Side-chain preferences of a minibinder against a DUF2153 protein

A tryptophan on one of the target's helices was the landmark of a largely hydrophobic site. The target was a DUF2153 domain-containing protein from a Candidatus Bathyarchaeota archaeon, and the binder was a helical minibinder of 74 residues. All structures and binding effects described here were computed, not measured.

Target sequence: MWDLMTFYRYVDYLLKERKNLEEKLKTMSKAEMIRFGRQLIATYQQSLKGFDEWFTNYGIMEKMEPELVRDIVLNLMNIGFELLRYDRDVTMMWLEREQKELKRKKEEEERKRQTSII

Starting binder: MSKKEKARKEKAERKIKEIEKLFERIKKMENKEFAKKLVQLLAPAFTVGAFILLDNEDAEKVLKIIIDAKKSLS

Computed backbone of the complex, before any changes:
Amino acid sequence: MWDLMTFYRYVDYLLKERKNLEEKLKTMSKAEMIRFGRQLIATYQQSLKGFDEWFTNYGIMEKMEPELVRDIVLNLMNIGFELLRYDRDVTMMWLEREQKELKRKKEEEERKRQTSII
Amino acid sequence: MSKKEKARKEKAERKIKEIEKLFERIKKMENKEFAKKLVQLLAPAFTVGAFILLDNEDAEKVLKIIIDAKKSLS
Repeated sequence: MWDLMTFYRYVDYLLKERKNLEEKLKTMSKAEMIRFGRQLIATYQQSLKGFDEWFTNYGIMEKMEPELVRDIVLNLMNIGFELLRYDRDVTMMWLEREQKELKRKKEEEERKRQTSII
Repeated sequence: MSKKEKARKEKAERKIKEIEKLFERIKKMENKEFAKKLVQLLAPAFTVGAFILLDNEDAEKVLKIIIDAKKSLS
């Protein structure tokens, strides 16, 4: 459970990471990218785990209007879907970077072979 | 501002308003201690959501909504 100070610190961390994300993806290793995505997933899972425990142990329907429960669940589901899309998009950007680098290396090797034959 | 950027900004404003209304409903709950715990429970997911869906300016608006809800219920 987050106190207010922990919340502010995490917010600042995420916003700073966002500002530099595109430049970081140019140099970020696969392992670093996986770790960052896992941090986002772990943060999101804190809410899911807490909400699951409430559903299981507290009779949440007795304490909340059904419409409010529905709206919360729909928001959590939407965030989860967007998190998966975000993870896919970052992965695709990384793969595109690798394909461009492999193409550049192939073209450089071909030029070297052509100039050495004469 | 491009048409695409304007459309994205309008979508972001709509999402922020939706989130604001949700937290206002939580703040209006009779059981204020339950409402406070609910805000604390939802804060991690909505923080991630704000980060991945919104630019920094709009994400800060969502985070302010969450903070104000926690303060209002304390």

The binder's second helix made most of the starting interface, running from that tryptophan, target Trp54, past Ser47 to Arg18 and Tyr86. Its first helix lay against target Leu68 and Ile72, and its third against Phe7, Tyr8 and Val11. Each round mutated the incumbent, the best binder so far, and was judged against it.

Round 1. I52V shortened a second-helix side chain that rested against target Glu82, Leu83 and Tyr86. The variant was predicted to bind much like the starting design, which remained the incumbent. Valine kept Glu82 and Tyr86 but lost Leu83, so the extra carbon of isoleucine appeared dispensable.

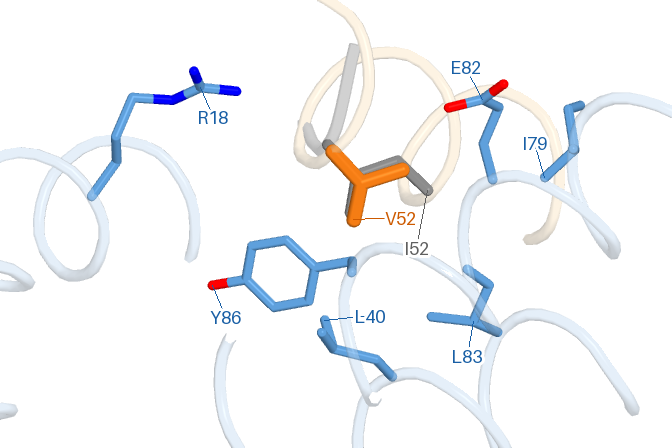
I52V near target Glu82, Leu83 and Tyr86, with the old side chain in gray, the new one in orange and target residues in blue. In every panel, a dashed line is a polar contact in that particular model; the text follows the consensus of the predictions, so the two can differ.

Round 2. L41F replaced a second-helix leucine that touched target Gly50, Phe51 and Trp54 and hydrogen-bonded through its backbone to Ser47. The predicted change in binding was negligible, and the leucine stayed. The ring kept Gly50, Trp54 and the hydrogen bond but exchanged Phe51 for Met1, while binder Lys37 lost Trp54. The gains and losses may have cancelled.

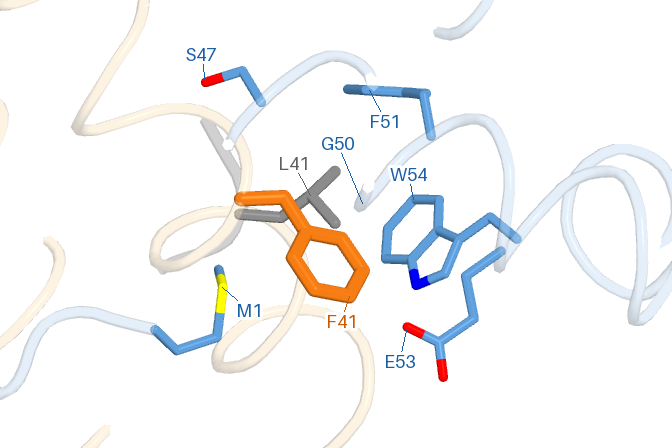
L41F beside target Met1, Ser47, Gly50, Phe51 and Trp54.

Round 3. A45P altered a mid-helix alanine that lay against target Tyr44 and made a backbone hydrogen bond to Ser47. In the model it impaired binding, and it was dropped. Proline touched Tyr44, Ser47 and Leu76, but the hydrogen bonds to Ser47 from binder positions 41 and 45 both disappeared. Proline has no amide hydrogen to donate, and its ring probably also disturbed the close fit of the backbone.

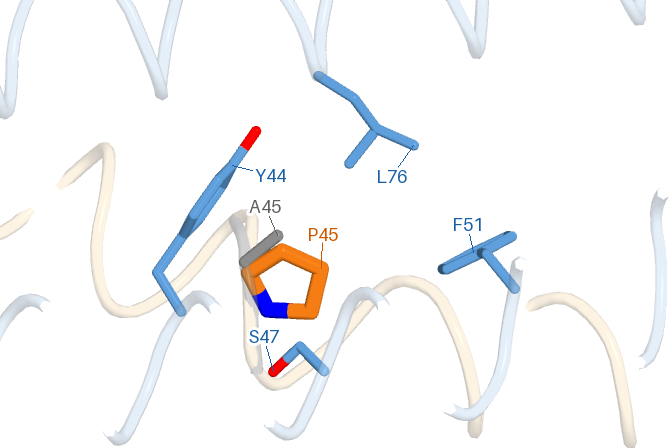
A45P among target Tyr44, Ser47, Phe51 and Leu76.

Round 4. N56E put a negative charge on a third-helix position that contacted target Arg18. Computed binding was essentially unaltered, and the mutation was not kept. Glutamate met target Lys19 instead, without forming a salt bridge, so nearby positive charges did not guarantee a benefit.

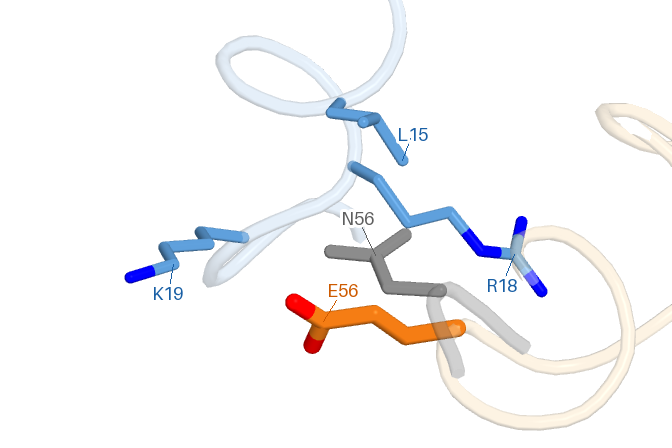
N56E near target Leu15, Arg18 and Lys19.

Round 5. E18K reversed the charge of a first-helix residue with no stable target contact. The variant was expected to bind as well as the incumbent, which stood. Lysine found no lasting partner either, consistent with a position outside the interface.

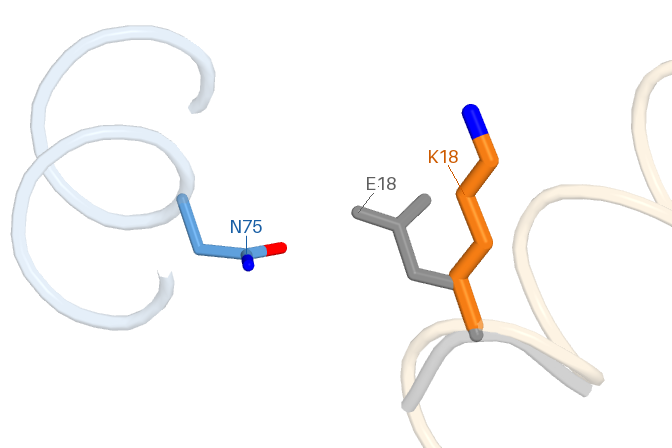
E18K with target Asn75.

Round 6. I52S put a small polar residue in place of the isoleucine against target Glu82, Leu83 and Tyr86. The modelled association seemed to hold, and the incumbent was unchanged. Serine only grazed Leu83. Together with round 1, this suggested that packing here contributed little.

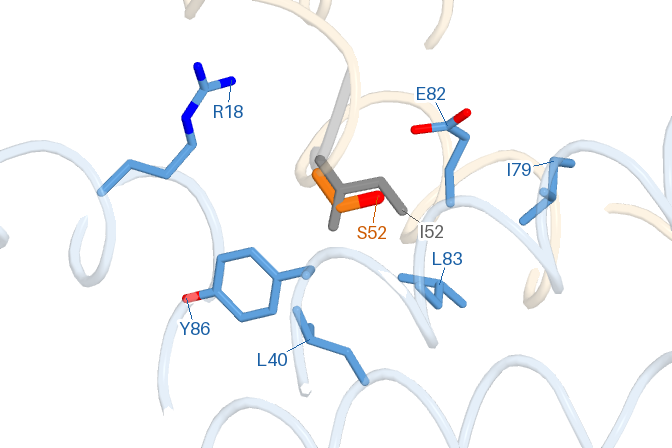
I52S near target Glu82, Leu83 and Tyr86.

Round 7. N56Q lengthened the binder amide that touched target Arg18. The result was a predicted binder on a par with the incumbent, and it was set aside. Glutamine merely brushed Leu15 and Arg18, again implying that the asparagine contact was expendable.

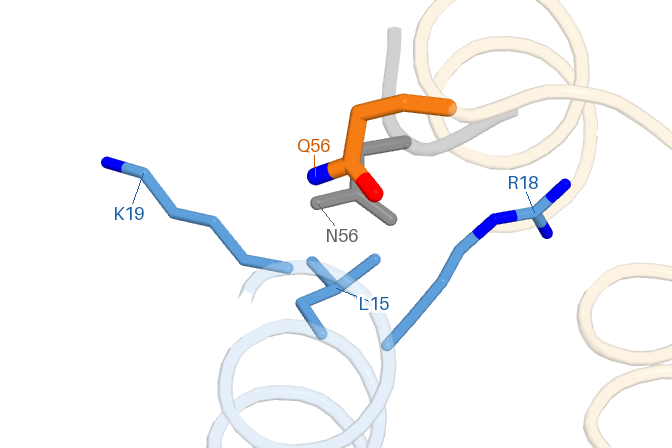
N56Q near target Leu15, Arg18 and Lys19.

Round 8. A45Q enlarged the alanine seated by target Tyr44 and Ser47. The predicted change was a large decrease in binding, and the alanine was retained. No reliable bound arrangement emerged, so there were no new contacts to inspect. A space suited to a methyl group probably could not take a long polar side chain.

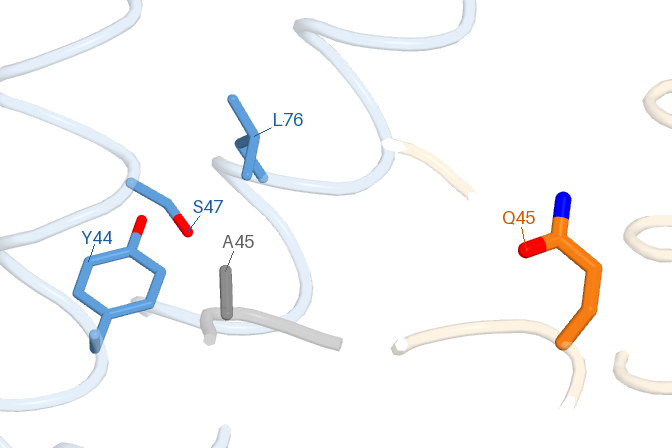
A45Q laid onto the earlier design's pose, with target Tyr44, Ser47 and Leu76.

Round 9. I67R put a long cationic side chain on the third helix, where isoleucine had contacted target Phe7 and Tyr8. It appeared to leave modelled binding unaffected and was not adopted. Arginine made only glancing contact with Tyr8, and Phe7 lost binder Ile66 but gained Thr47. The isoleucine's packing was apparently not essential.

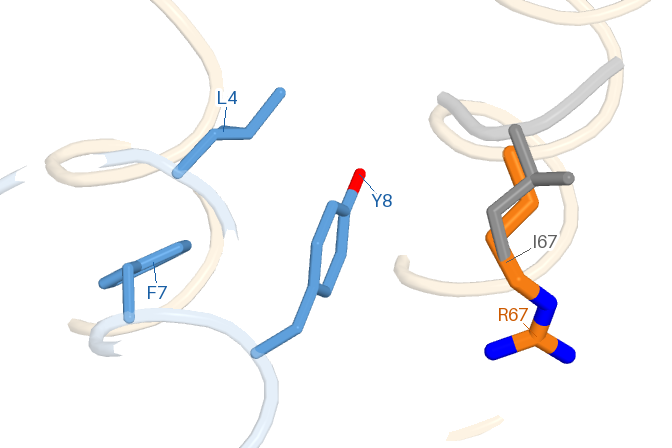
I67R beside target Leu4, Phe7 and Tyr8.

Round 10. L41E introduced an acid in place of the leucine against target Gly50, Phe51 and Trp54. Binding was computed to be about the same, and the incumbent stood. Glutamate lost Phe51 but kept Gly50, Trp54 and the backbone bond to Ser47, while the backbone of binder Ala50 gained a bond to target Arg18. As in round 2, the backbone interaction may have mattered more than the side chain.

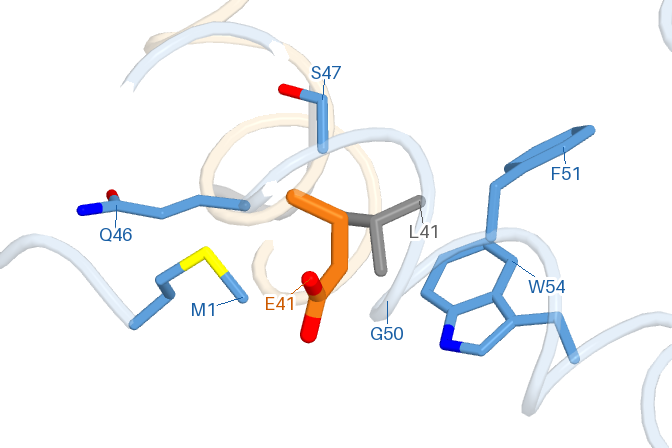
L41E beside target Ser47, Gly50, Phe51 and Trp54.

Round 11. K37Y+A45H+D55F replaced a lysine against target Trp54, the alanine by Tyr44 and Ser47, and a loop aspartate that skimmed Arg18. The variant was predicted to bind far less well and was discarded. It could not be placed on the target with confidence. Crowding by His45 would agree with round 8, but the three effects could not be separated.

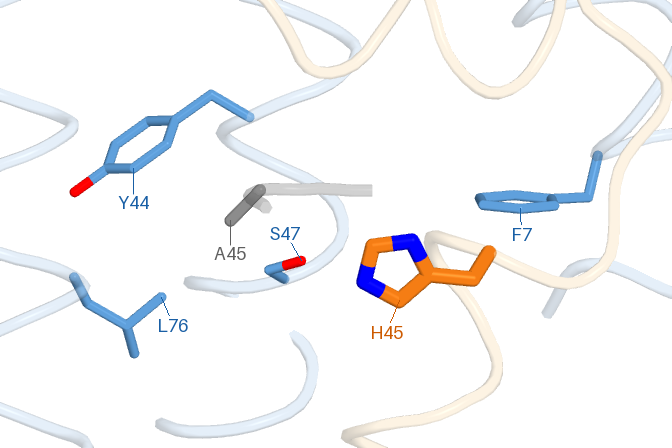
A45H laid onto the earlier design's pose, with target Tyr44, Ser47 and Leu76.

Round 12. L38M+G49M+L63G changed a leucine against target Trp54 and Ile72, a glycine just within reach of Ile79, and a third-helix leucine on Val11. The predicted association held steady, and none of the three was kept. Met38 added target Met64 and Met49 settled against Ile79, whereas Gly63 scarcely reached Val11 and Leu15. Added packing may have offset the loss, or each change may have mattered little.

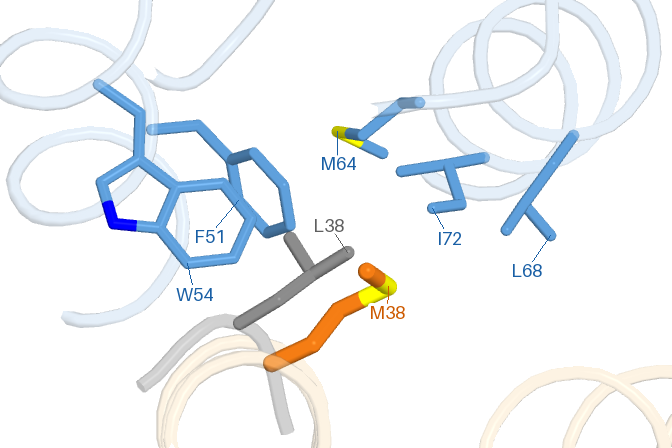
L38M among target Phe51, Trp54, Met64 and Ile72.

Round 13. A43P replaced a second-helix alanine that touched target Phe7. This gave a much weaker predicted binder, which was rejected. No dependable pose was obtained. A proline directly before binder Pro44 probably distorted the stretch of helix that presented its backbone to target Ser47.

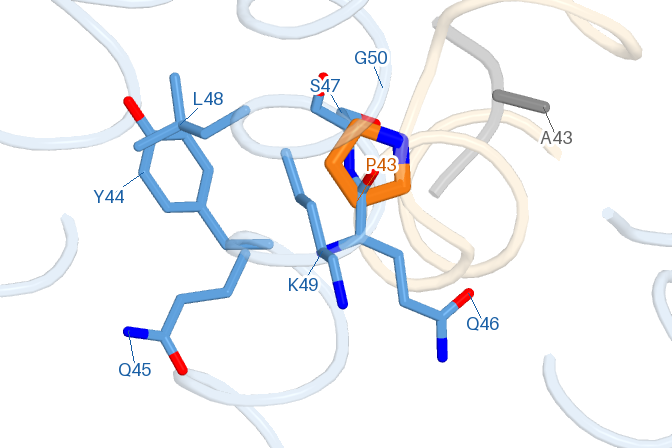
A43P laid onto the earlier design's pose, with target residues Tyr44 through Gly50.

Round 14. K70M removed the charge from a third-helix residue that only brushed target Trp2, Asp3 and Leu4. Predicted binding increased, and the variant became the incumbent. Methionine nestled against Trp2, Leu4 and Phe7. Binder Gln40 also gained a backbone-to-backbone hydrogen bond with Trp2, and binder Lys37 reached Met1. A flexible nonpolar side chain probably suited this hydrophobic cluster better than lysine and helped seat the target's N-terminus.

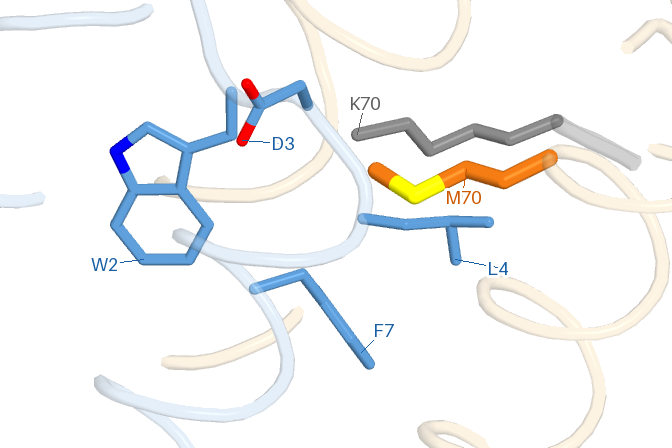
K70M among target Trp2, Asp3, Leu4 and Phe7.

Round 15. I67A trimmed the isoleucine against target Phe7 and Tyr8, one helical turn from the binder's new Met70. It appeared to enhance modelled binding and was carried forward. Alanine still touched Tyr8, and nothing was gained elsewhere, so the contacts did not explain the result. The smaller residue may have let the third helix sit more comfortably against the target.

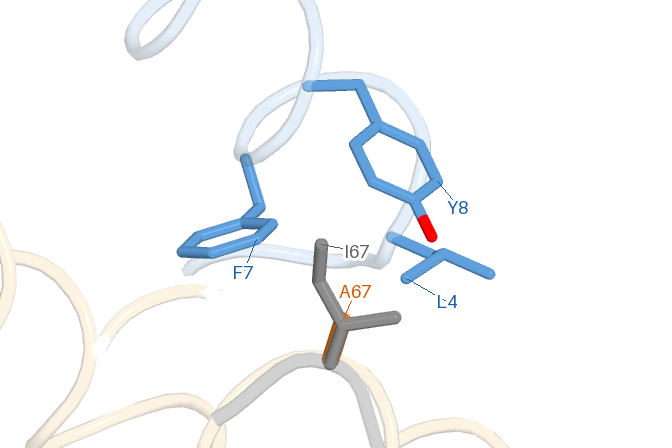
I67A beside target Leu4, Phe7 and Tyr8.

Round 16. I52V+L53S+L63F changed the isoleucine against target Glu82, Leu83 and Tyr86, a leucine on Glu82, and the leucine now touching Phe7 and Val11. Tighter binding was computed, and all three entered the incumbent. Val52 and Ser53 kept their predecessors' partners, Phe63 additionally reached Leu15, and binder Lys15 formed a salt bridge with target Glu82. The larger ring may have covered more nonpolar surface, and serine may have opened access to the acid. I52V alone had been neutral earlier, but neither of the others was tested singly, so the credit remained with the set.

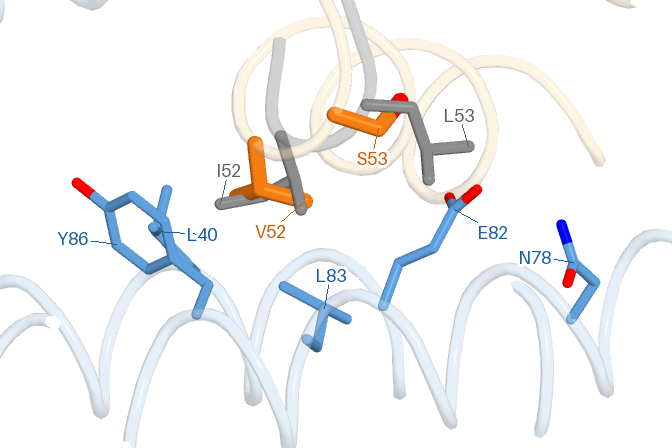
I52V+L53S near target Asn78, Glu82, Leu83 and Tyr86.

Round 17. A67G removed the methyl group that, in the current incumbent, touched target Phe7 and Tyr8. The variant was expected to bind about equally well, and alanine stayed. Glycine was only marginally in contact with Leu4, Phe7 and Tyr8, and binder Phe63 lost Phe7. This position seemed to need little bulk, although removing the last of it brought no benefit.

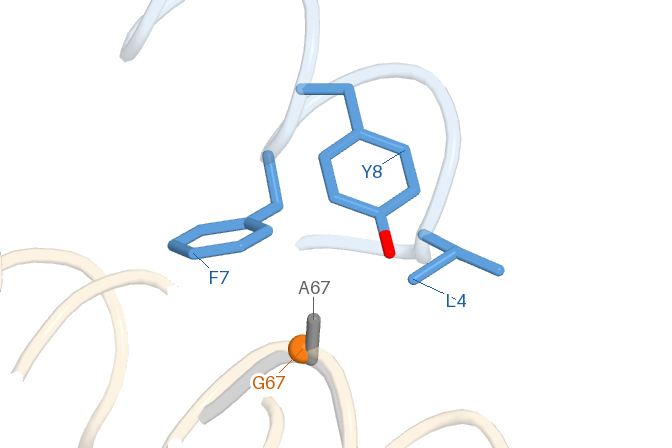
A67G beside target Leu4, Phe7 and Tyr8.

Round 18. F34L replaced a second-helix ring that spanned target Trp54, Ile60, Lys63 and Met64. The modelled association seemed to hold, and phenylalanine was retained. Leucine kept only Trp54, while binder Leu22 reached target Asn75 and binder Arg25 hydrogen-bonded to the backbone of Glu67. These first-helix contacts may have compensated.

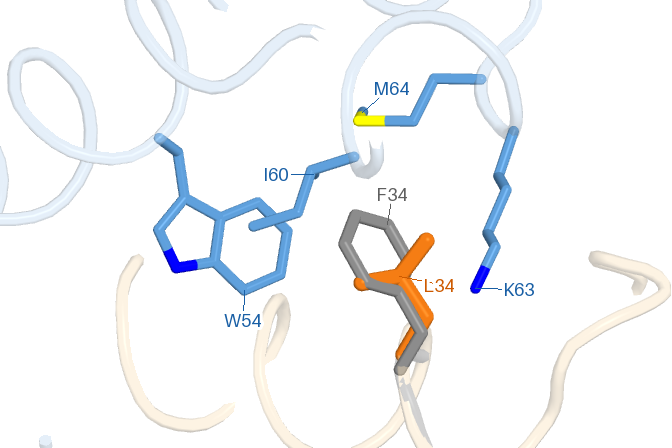
F34L near target Trp54, Ile60, Lys63 and Met64.

Round 19. L38F enlarged the leucine between target Trp54 and Ile72. The predicted binding matched that of the incumbent, which stayed in place. The ring kept both partners and added Phe51, Ile60 and Met64. The pocket apparently had room for it, but the contacts did not show why filling it brought no gain.

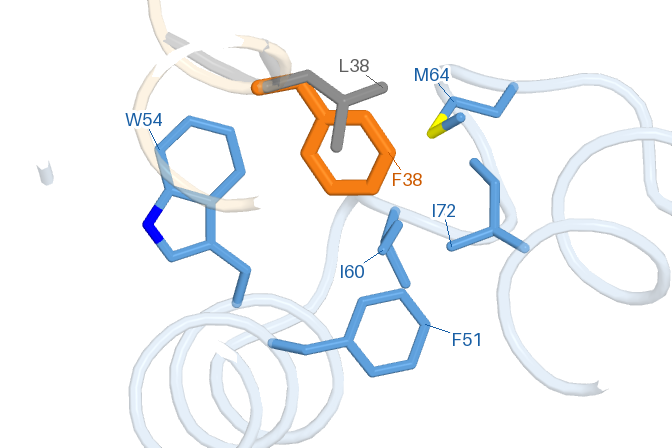
L38F among target Phe51, Trp54, Ile60, Met64 and Ile72.

The best design was that of round 16, carrying I52V+L53S+L63F+I67A+K70M. It was predicted to bind far better than the starting design, with a confidently modelled interface.

Final binder: MSKKEKARKEKAERKIKEIEKLFERIKKMENKEFAKKLVQLLAPAFTVGAFVSLDNEDAEKVFKIIADAMKSLS

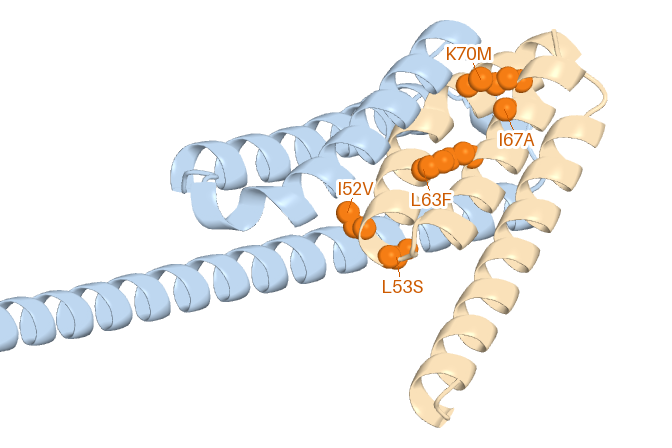
The final complex, with the target in pale blue, the binder in pale orange and side chains that differ from the start as orange spheres.

The predictions favored, above all, an undisturbed center in the binder's second helix. Position 45 suited a small residue with a free backbone amide, here alanine, so that it and position 41 could hydrogen-bond to target Ser47. Proline at 43 or 45 and glutamine at 45 were the clearest things to avoid, and histidine at 45 was suspect. Binder Leu42, Pro44, Phe46, Val48 and Phe51 supplied nonpolar packing around this center, but were never varied.

The predicted gains came mainly where the third helix met the target's N-terminal region. They favored nonpolar methionine over lysine at binder position 70, against target Trp2, Leu4 and Phe7, and a small residue at 67. Phe63 and Ser53 were supported only in combination, together with Val52. Binder positions 34, 38, 41, 52 and 56 tolerated the substitutions tried, and more extensive packing around target Trp54 did not by itself improve predicted binding.